Mutating a minibinder against a bacterial ABM domain-containing protein

The binder covers a surface of a bacterial ABM domain-containing protein where helices and strands present aromatic and aliphatic side chains, bordered by polar and acidic ones. All structures and binding effects described here are computed, not measured.

Target sequence: MKYVITAVLSFCSFSAAVGAQEIGEAAQSGQLMVVYHWPCEDLEAGLTLLDEMNTYEGGASPIPYSAISAVHDDGALASIDVHSSQQAFEKAAAWQDADAEWQRIFAAMVDACGSADDLSFKSLRIR

Starting binder, 88 residues: GEDERRRAERKRAVPLDLFERTLRLVERNDVEENDEVRAILAEEAREFNLDKIDDLDDEELSRAIEGFIFRIARIFIIIKLRIQSNNQ

The two are predicted to dock like this:
Amino acid sequence: MKYVITAVLSFCSFSAAVGAQEIGEAAQSGQLMVVYHWPCEDLEAGLTLLDEMNTYEGGASPIPYSAISAVHDDGALASIDVHSSQQAFEKAAAWQDADAEWQRIFAAMVDACGSADDLSFKSLRIR
Amino acid sequence: GEDERRRAERKRAVPLDLFERTLRLVERNDVEENDEVRAILAEEAREFNLDKIDDLDDEELSRAIEGFIFRIARIFIIIKLRIQSNNQ
Repeated sequence: MKYVITAVLSFCSFSAAVGAQEIGEAAQSGQLMVVYHWPCEDLEAGLTLLDEMNTYEGGASPIPYSAISAVHDDGALASIDVHSSQQAFEKAAAWQDADAEWQRIFAAMVDACGSADDLSFKSLRIR
Repeated sequence: GEDERRRAERKRAVPLDLFERTLRLVERNDVEENDEVRAILAEEAREFNLDKIDDLDDEELSRAIEGFIFRIARIFIIIKLRIQSNNQ
């Protein structure tokens, strides 16, 4: 019994290598994926702010969703958001619109990236 | 005074600017432009103007406008998904 507990703890210390082995499930049937495209003037600053936004919303949003920062092959800033449903997306969007910290980070992203006029998206319903 | 004139000019100009910018956003995001979409956009722009303009300085207004534009983009996502659902 004691040595089994010790082995589990040792395995947890080794878990970084095991965790690095896997491409997790990208999405599940019925989910909504939204991919944002933003030609961002200061891409490094934009990505830093997007990472801050993603960390904040992961802890603060009352409706869970996934958001991952990325860079498009044309160099634009990307966010890849996955919501459990269209209704969940609508609730998350309403929360973002009302949340002062989310809005502060978004305004900082506009300062780094440029006008939201240049922001575009593609939405995907996962089969 | 000058501040009152500036506020009056904003109340006239901002809704037209928002409507024009959101129509360009319609084209950029391949949203079907029809009477329903135009009505939604006009109503969102009108509510924005009525509720926000008098109390904001220029920098605050600029930030609010950018937030509004992003909100419209998400409304377009909802519109496109609704059309997809109806075709199912």

The binder lays helix 3 across this surface, while helix 1 meets the target's stretch from Ser115 to Phe121. The starting design is the first running best.

The first mutant combines Phe70Asn and Ile77Val in helix 3 and is predicted to bind far worse. Originally, Phe70 rests against the target's Tyr36, Trp102, Phe106 and Leu119, and Ile77 against its Val34, Tyr36, Phe89 and Phe121. The mutant cannot be placed reliably, plausibly because both mutations remove hydrophobic bulk.

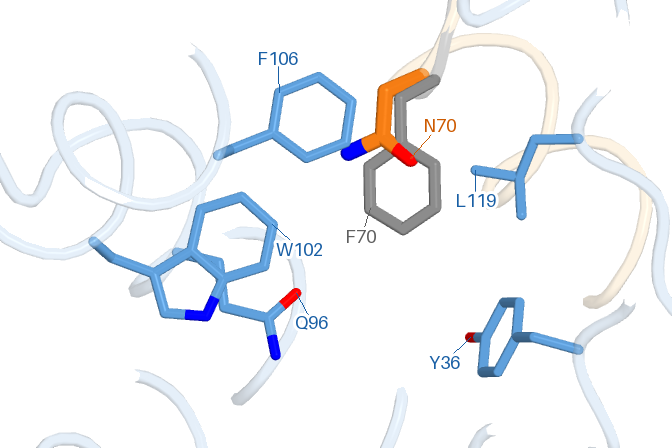
Phe70Asn, with the old side chain gray, the new one orange, and target residues including Tyr36, Trp102 and Phe106 blue. These views use one predicted model apiece and draw its polar contacts as dashes; the text counts only contacts that most of the models share.

With Arg28Tyr in helix 1 and Gln84Glu in a loop, predicted affinity decreases. Arg28 lies against the target's Asp118, whereas tyrosine only grazes its Ser120. Glu84 loses a faint contact with the target's Arg125. Removing positive charge beside an aspartate may contribute.

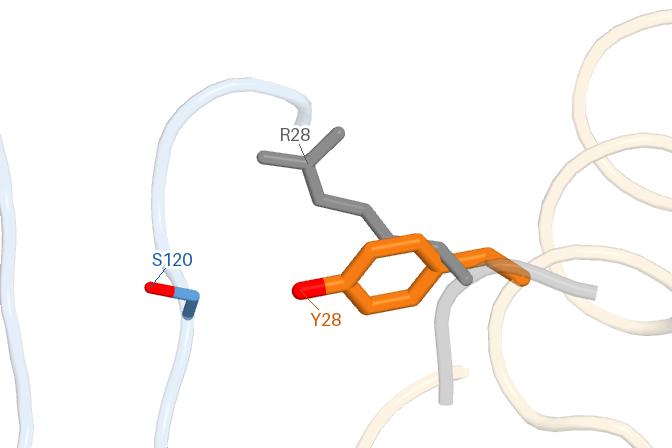
Arg28Tyr near target Ser120, with the old binder overlaid on the new pose.

Arg21Glu and Arg24Met, both in helix 1, send computed binding sharply down. Arg21 had hydrogen-bonded to the target's Ser115 and formed a salt bridge with its Asp117, which Arg24 brushed. No dependable pose emerges, and a glutamate facing that aspartate would probably be repelled.

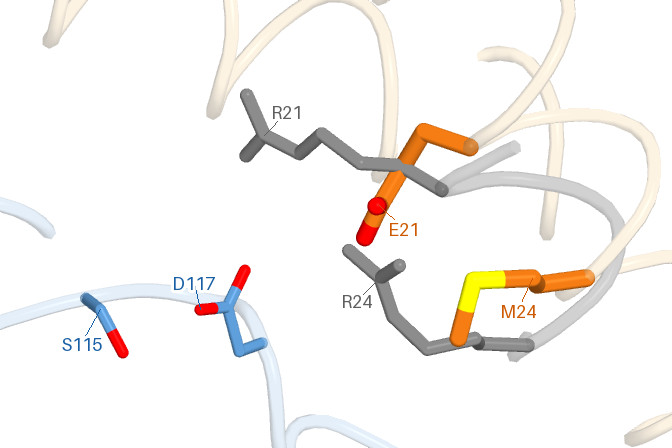
Arg21Glu and Arg24Met beside target Ser115 and Asp117.

Pairing Leu25Gly in helix 1 with Glu66Arg in helix 3 has a strongly negative predicted effect. Leu25 lightly touches the target's Ala116, Asp117 and Leu119. Glu66 sits against the target's Val110 and hydrogen-bonds to its Ser115 and the backbone of its Ala116. The mutant's placement is uncertain; glycine may loosen the helix while arginine disrupts those bonds.

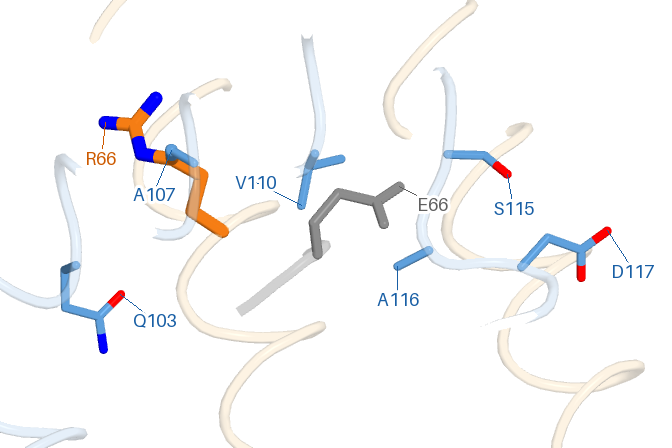
Glu66Arg in the double mutant, with target Val110, Ser115 and Ala116.

Glu66Arg alone is also predicted to bind far worse. Arginine gains a salt bridge to the target's Asp111 but gives up glutamate's hydrogen bonds, and the binder's Arg21 loses its bond to target Ser115. The new charge pair apparently cannot replace this network.

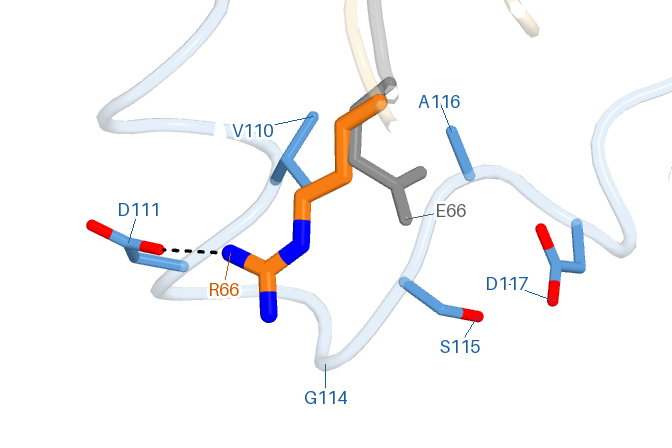
Glu66Arg alone, with target Val110, Asp111 and Ser115.

The helix 3 mutant carrying Ile69Ala and Phe70Ile underperforms by a wide margin in silico. Ile69 had covered the target's Ala116, next to the aromatic cluster that holds the binder's Phe70. There is no trustworthy pose to inspect, but both replacements are smaller, suggesting that hydrophobic character without enough bulk is insufficient.

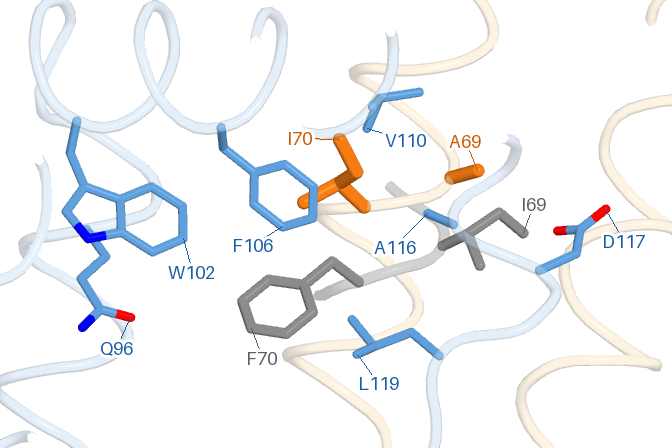
Ile69Ala and Phe70Ile with target Trp102, Phe106, Ala116 and Leu119.

Asn29Pro in helix 1 and Ile78Leu in helix 3 together lower predicted affinity greatly. Asn29 normally touches the target's Ser120 and Phe121, hydrogen-bonding to the latter's backbone, while Ile78 meets its Phe89 and Glu90. Proline cannot donate a hydrogen bond and may distort the helix, though the pose is unresolved and leucine's share unknown.

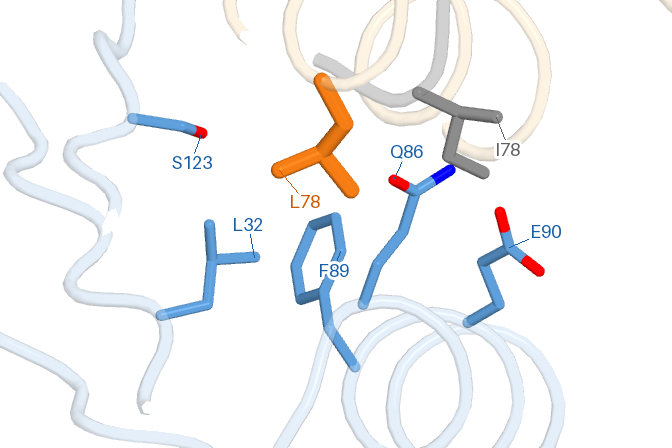
Ile78Leu near target Gln86, Phe89 and Glu90.

Computed binding goes down with Lys11Arg and Arg21Gly in helix 1. Position 11 has no lasting target contact with either side chain. Gly21 merely skims the target's Asp117, so the loss of arginine's salt bridge and hydrogen bond is the likelier cause.

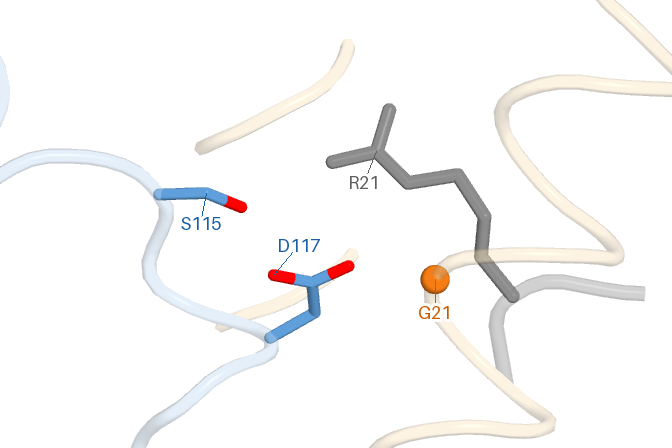
Arg21Gly beside target Ser115 and Asp117.

For Glu66Tyr, the predicted effect is large and negative. The ring lies along the target's Val110, Ser115, Ala116 and Asp117 without glutamate's hydrogen bonds, and the binder's Arg21 loses its hydrogen bond and salt bridge. As with arginine here, a bulkier residue seems to disturb the polar network.

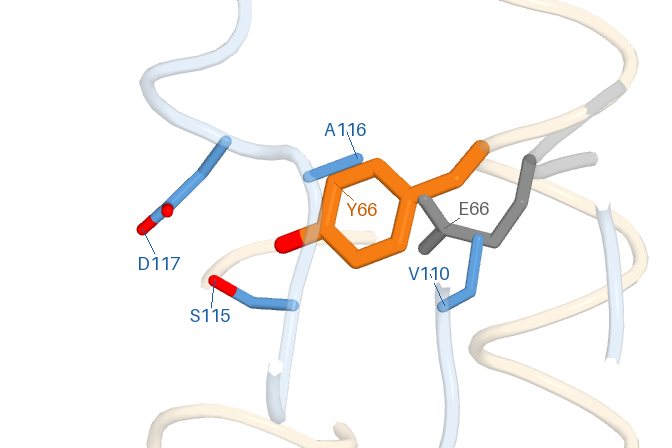
Glu66Tyr with target Val110, Ser115, Ala116 and Asp117.

A mutant with Asn29Ile and Phe70His is predicted to bind much worse. Isoleucine lacks the amide that can bond to the backbone of target Phe121, and histidine offers the aromatic cluster a smaller, more polar ring. Either could matter, since the mutant finds no convincing placement.

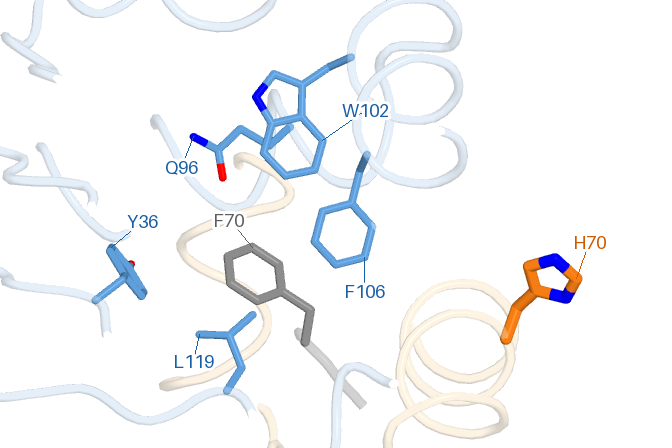
Phe70His overlaid on the earlier design's pose, with target Tyr36, Trp102 and Phe106.

With Arg24Lys in helix 1 and Ile78Val in helix 3, predicted affinity increases. Lys24 drops a marginal contact with the target's Asp117, and Val78 still meets its Phe89 and Glu90. Elsewhere, the binder's Gln84 gains a hydrogen bond to target Arg125. Contacts at the mutated positions do not explain the gain. Both mutations enter the running best.

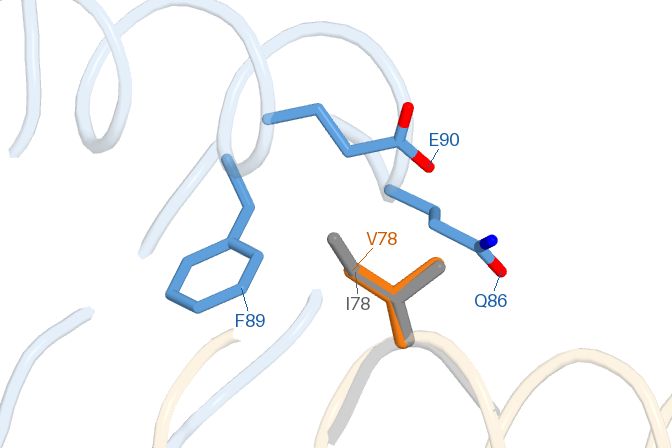
Ile78Val with target Gln86, Phe89 and Glu90.

Adding Arg28Gln in helix 1 and Arg63His in helix 3 gives a mutant that outperforms this running best in silico. Arg28 had formed a salt bridge with target Asp118 and bonded to the backbone of target Asp117. Glutamine loses the bridge but bonds to the backbones of target Asp117 and Leu119. His63 keeps arginine's contact with the target's Ala107 and adds a hydrogen bond to its Asp111. These bonds may outweigh contacts lost at the binder's Asn29 and Ile77, and both mutations are carried forward.

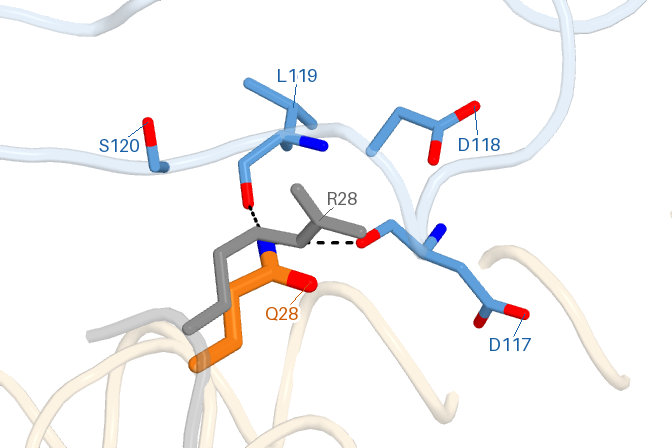
Arg28Gln with target Asp117, Asp118, Leu119 and Ser120.

Computed binding falls steeply with Arg21Gln in helix 1 and Leu81Ile in helix 3. Neutral glutamine cannot keep the salt bridge to the target's Asp117, and isoleucine branches differently from the leucine that fitted its Leu32 and Gln86. The pose is unreliable, but the result echoes the earlier mutants lacking Arg21.

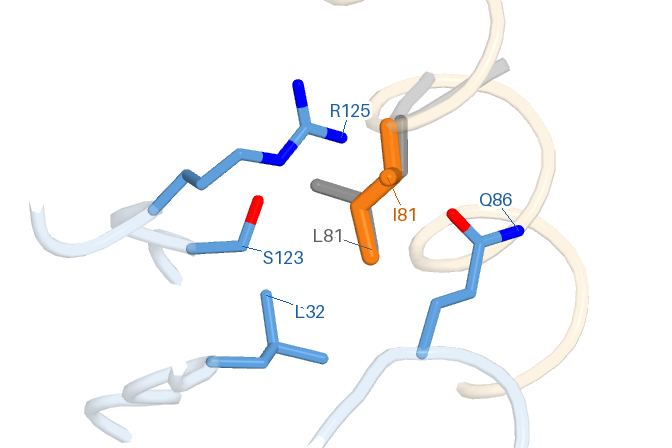
Leu81Ile near target Leu32, Gln86 and Arg125.

Arg71Lys in helix 3 leaves predicted affinity about the same. Either positive side chain lies against the target's Asp97, which may explain the tolerance, although the binder's Gln28 loses its bond to target Asp117. The running best keeps arginine.

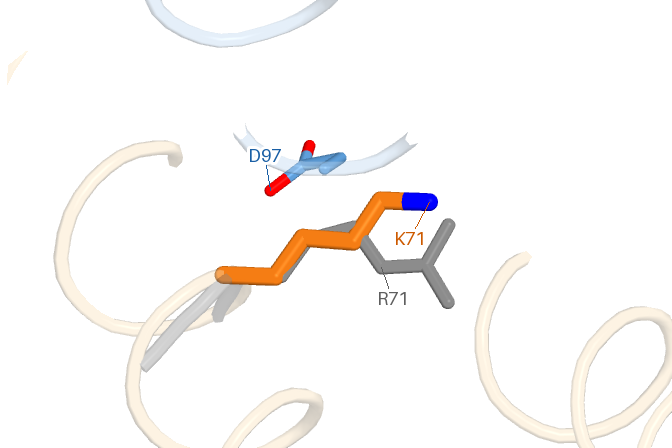
Arg71Lys beside target Asp97.

The predicted effect of Ala73Leu, also in helix 3, is positive. Alanine scarcely reaches the target's Phe121, whereas leucine nestles against its Tyr36, Leu119 and Phe121, probably filling spare hydrophobic space. The binder's Leu25, Asn29 and Ile77 also settle against target Asp117, Ser120 and Val34, respectively. This mutant becomes the running best.

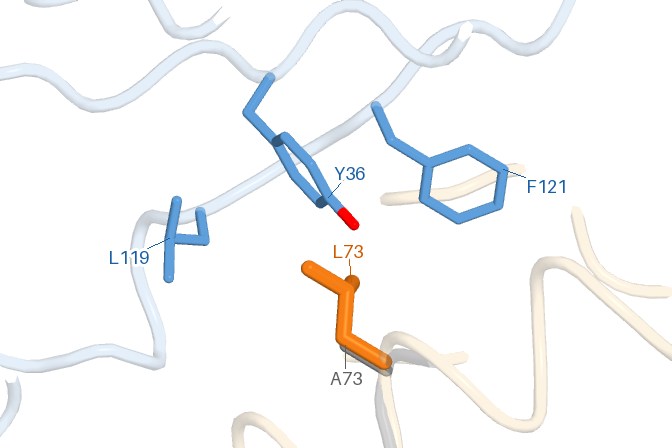
Ala73Leu with target Tyr36, Leu119 and Phe121.

Glu59Arg and Arg74Lys in helix 3 are roughly neutral for computed binding. Arg59 turns a like-charge approach to the target's Asp111 into a salt bridge. Lys74 preserves arginine's contact with target Phe89, hydrogen bonds to target Ala93 and Gln96, and salt bridge to target Asp97. The contacts do not explain why better charge pairing brings no gain, and neither mutation is kept.

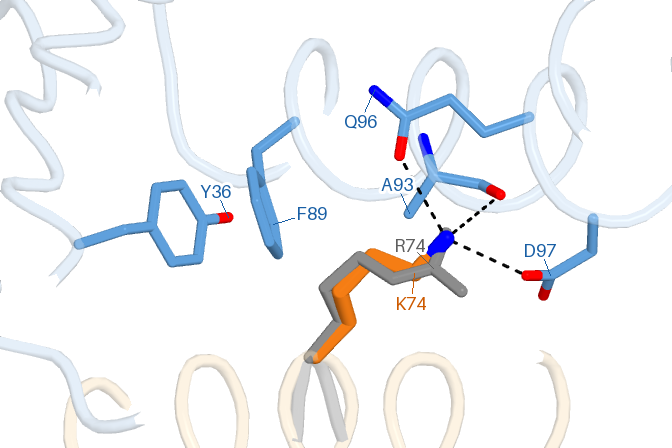
Arg74Lys with target Phe89, Ala93, Gln96 and Asp97.

With Asp3Glu in helix 1 and Arg82Asn in a loop, predicted affinity is essentially unchanged. Neither original residue holds a target contact, nor does Glu3. Asn82 adds a hydrogen bond to the target's Gln86, perhaps too peripheral to matter. The running best stays as it is.

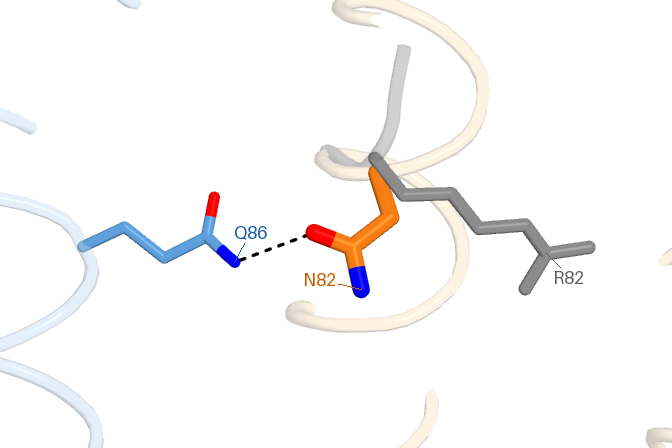
Arg82Asn beside target Gln86.

The best design overall carries Arg24Lys, Arg28Gln, Arg63His, Ala73Leu and Ile78Val, and is predicted to bind far better than the start.

Final sequence: GEDERRRAERKRAVPLDLFERTLKLVEQNDVEENDEVRAILAEEAREFNLDKIDDLDDEELSHAIEGFIFRILRIFIVIKLRIQSNNQ

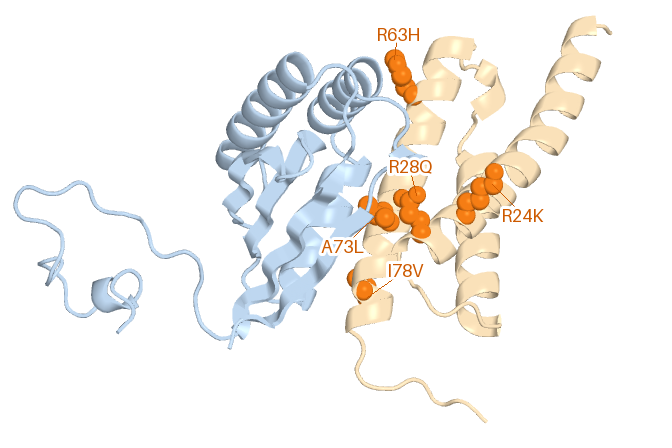
The final complex, with the target pale blue, the binder pale orange, and side chains that differ from the start as orange spheres.

The predictions favor a binder whose helix 3 presents Phe70, Leu73 and Ile77 to the hydrophobic surface around the target's Tyr36, Leu119 and Phe121, flanked by the binder's Ile69, Val78 and Leu81. Leucine at 73 is the only gain isolated by a single mutation. Smaller or more polar residues at 70 appear unfavorable, although each was tried alongside another mutation.

At the polar border, the predictions favor keeping the binder's Arg21 and Glu66 bonded to the target's Ser115 to Asp117 segment. Binder positions 71 and 74 accept arginine or lysine facing target Asp97, and the hydrogen-bonding Gln28 and His63 are favored as a pair. The changes to avoid are removing the positive charge at 21, placing arginine or tyrosine at 66 and, more tentatively, putting glycine or proline into the contacting face of helix 1.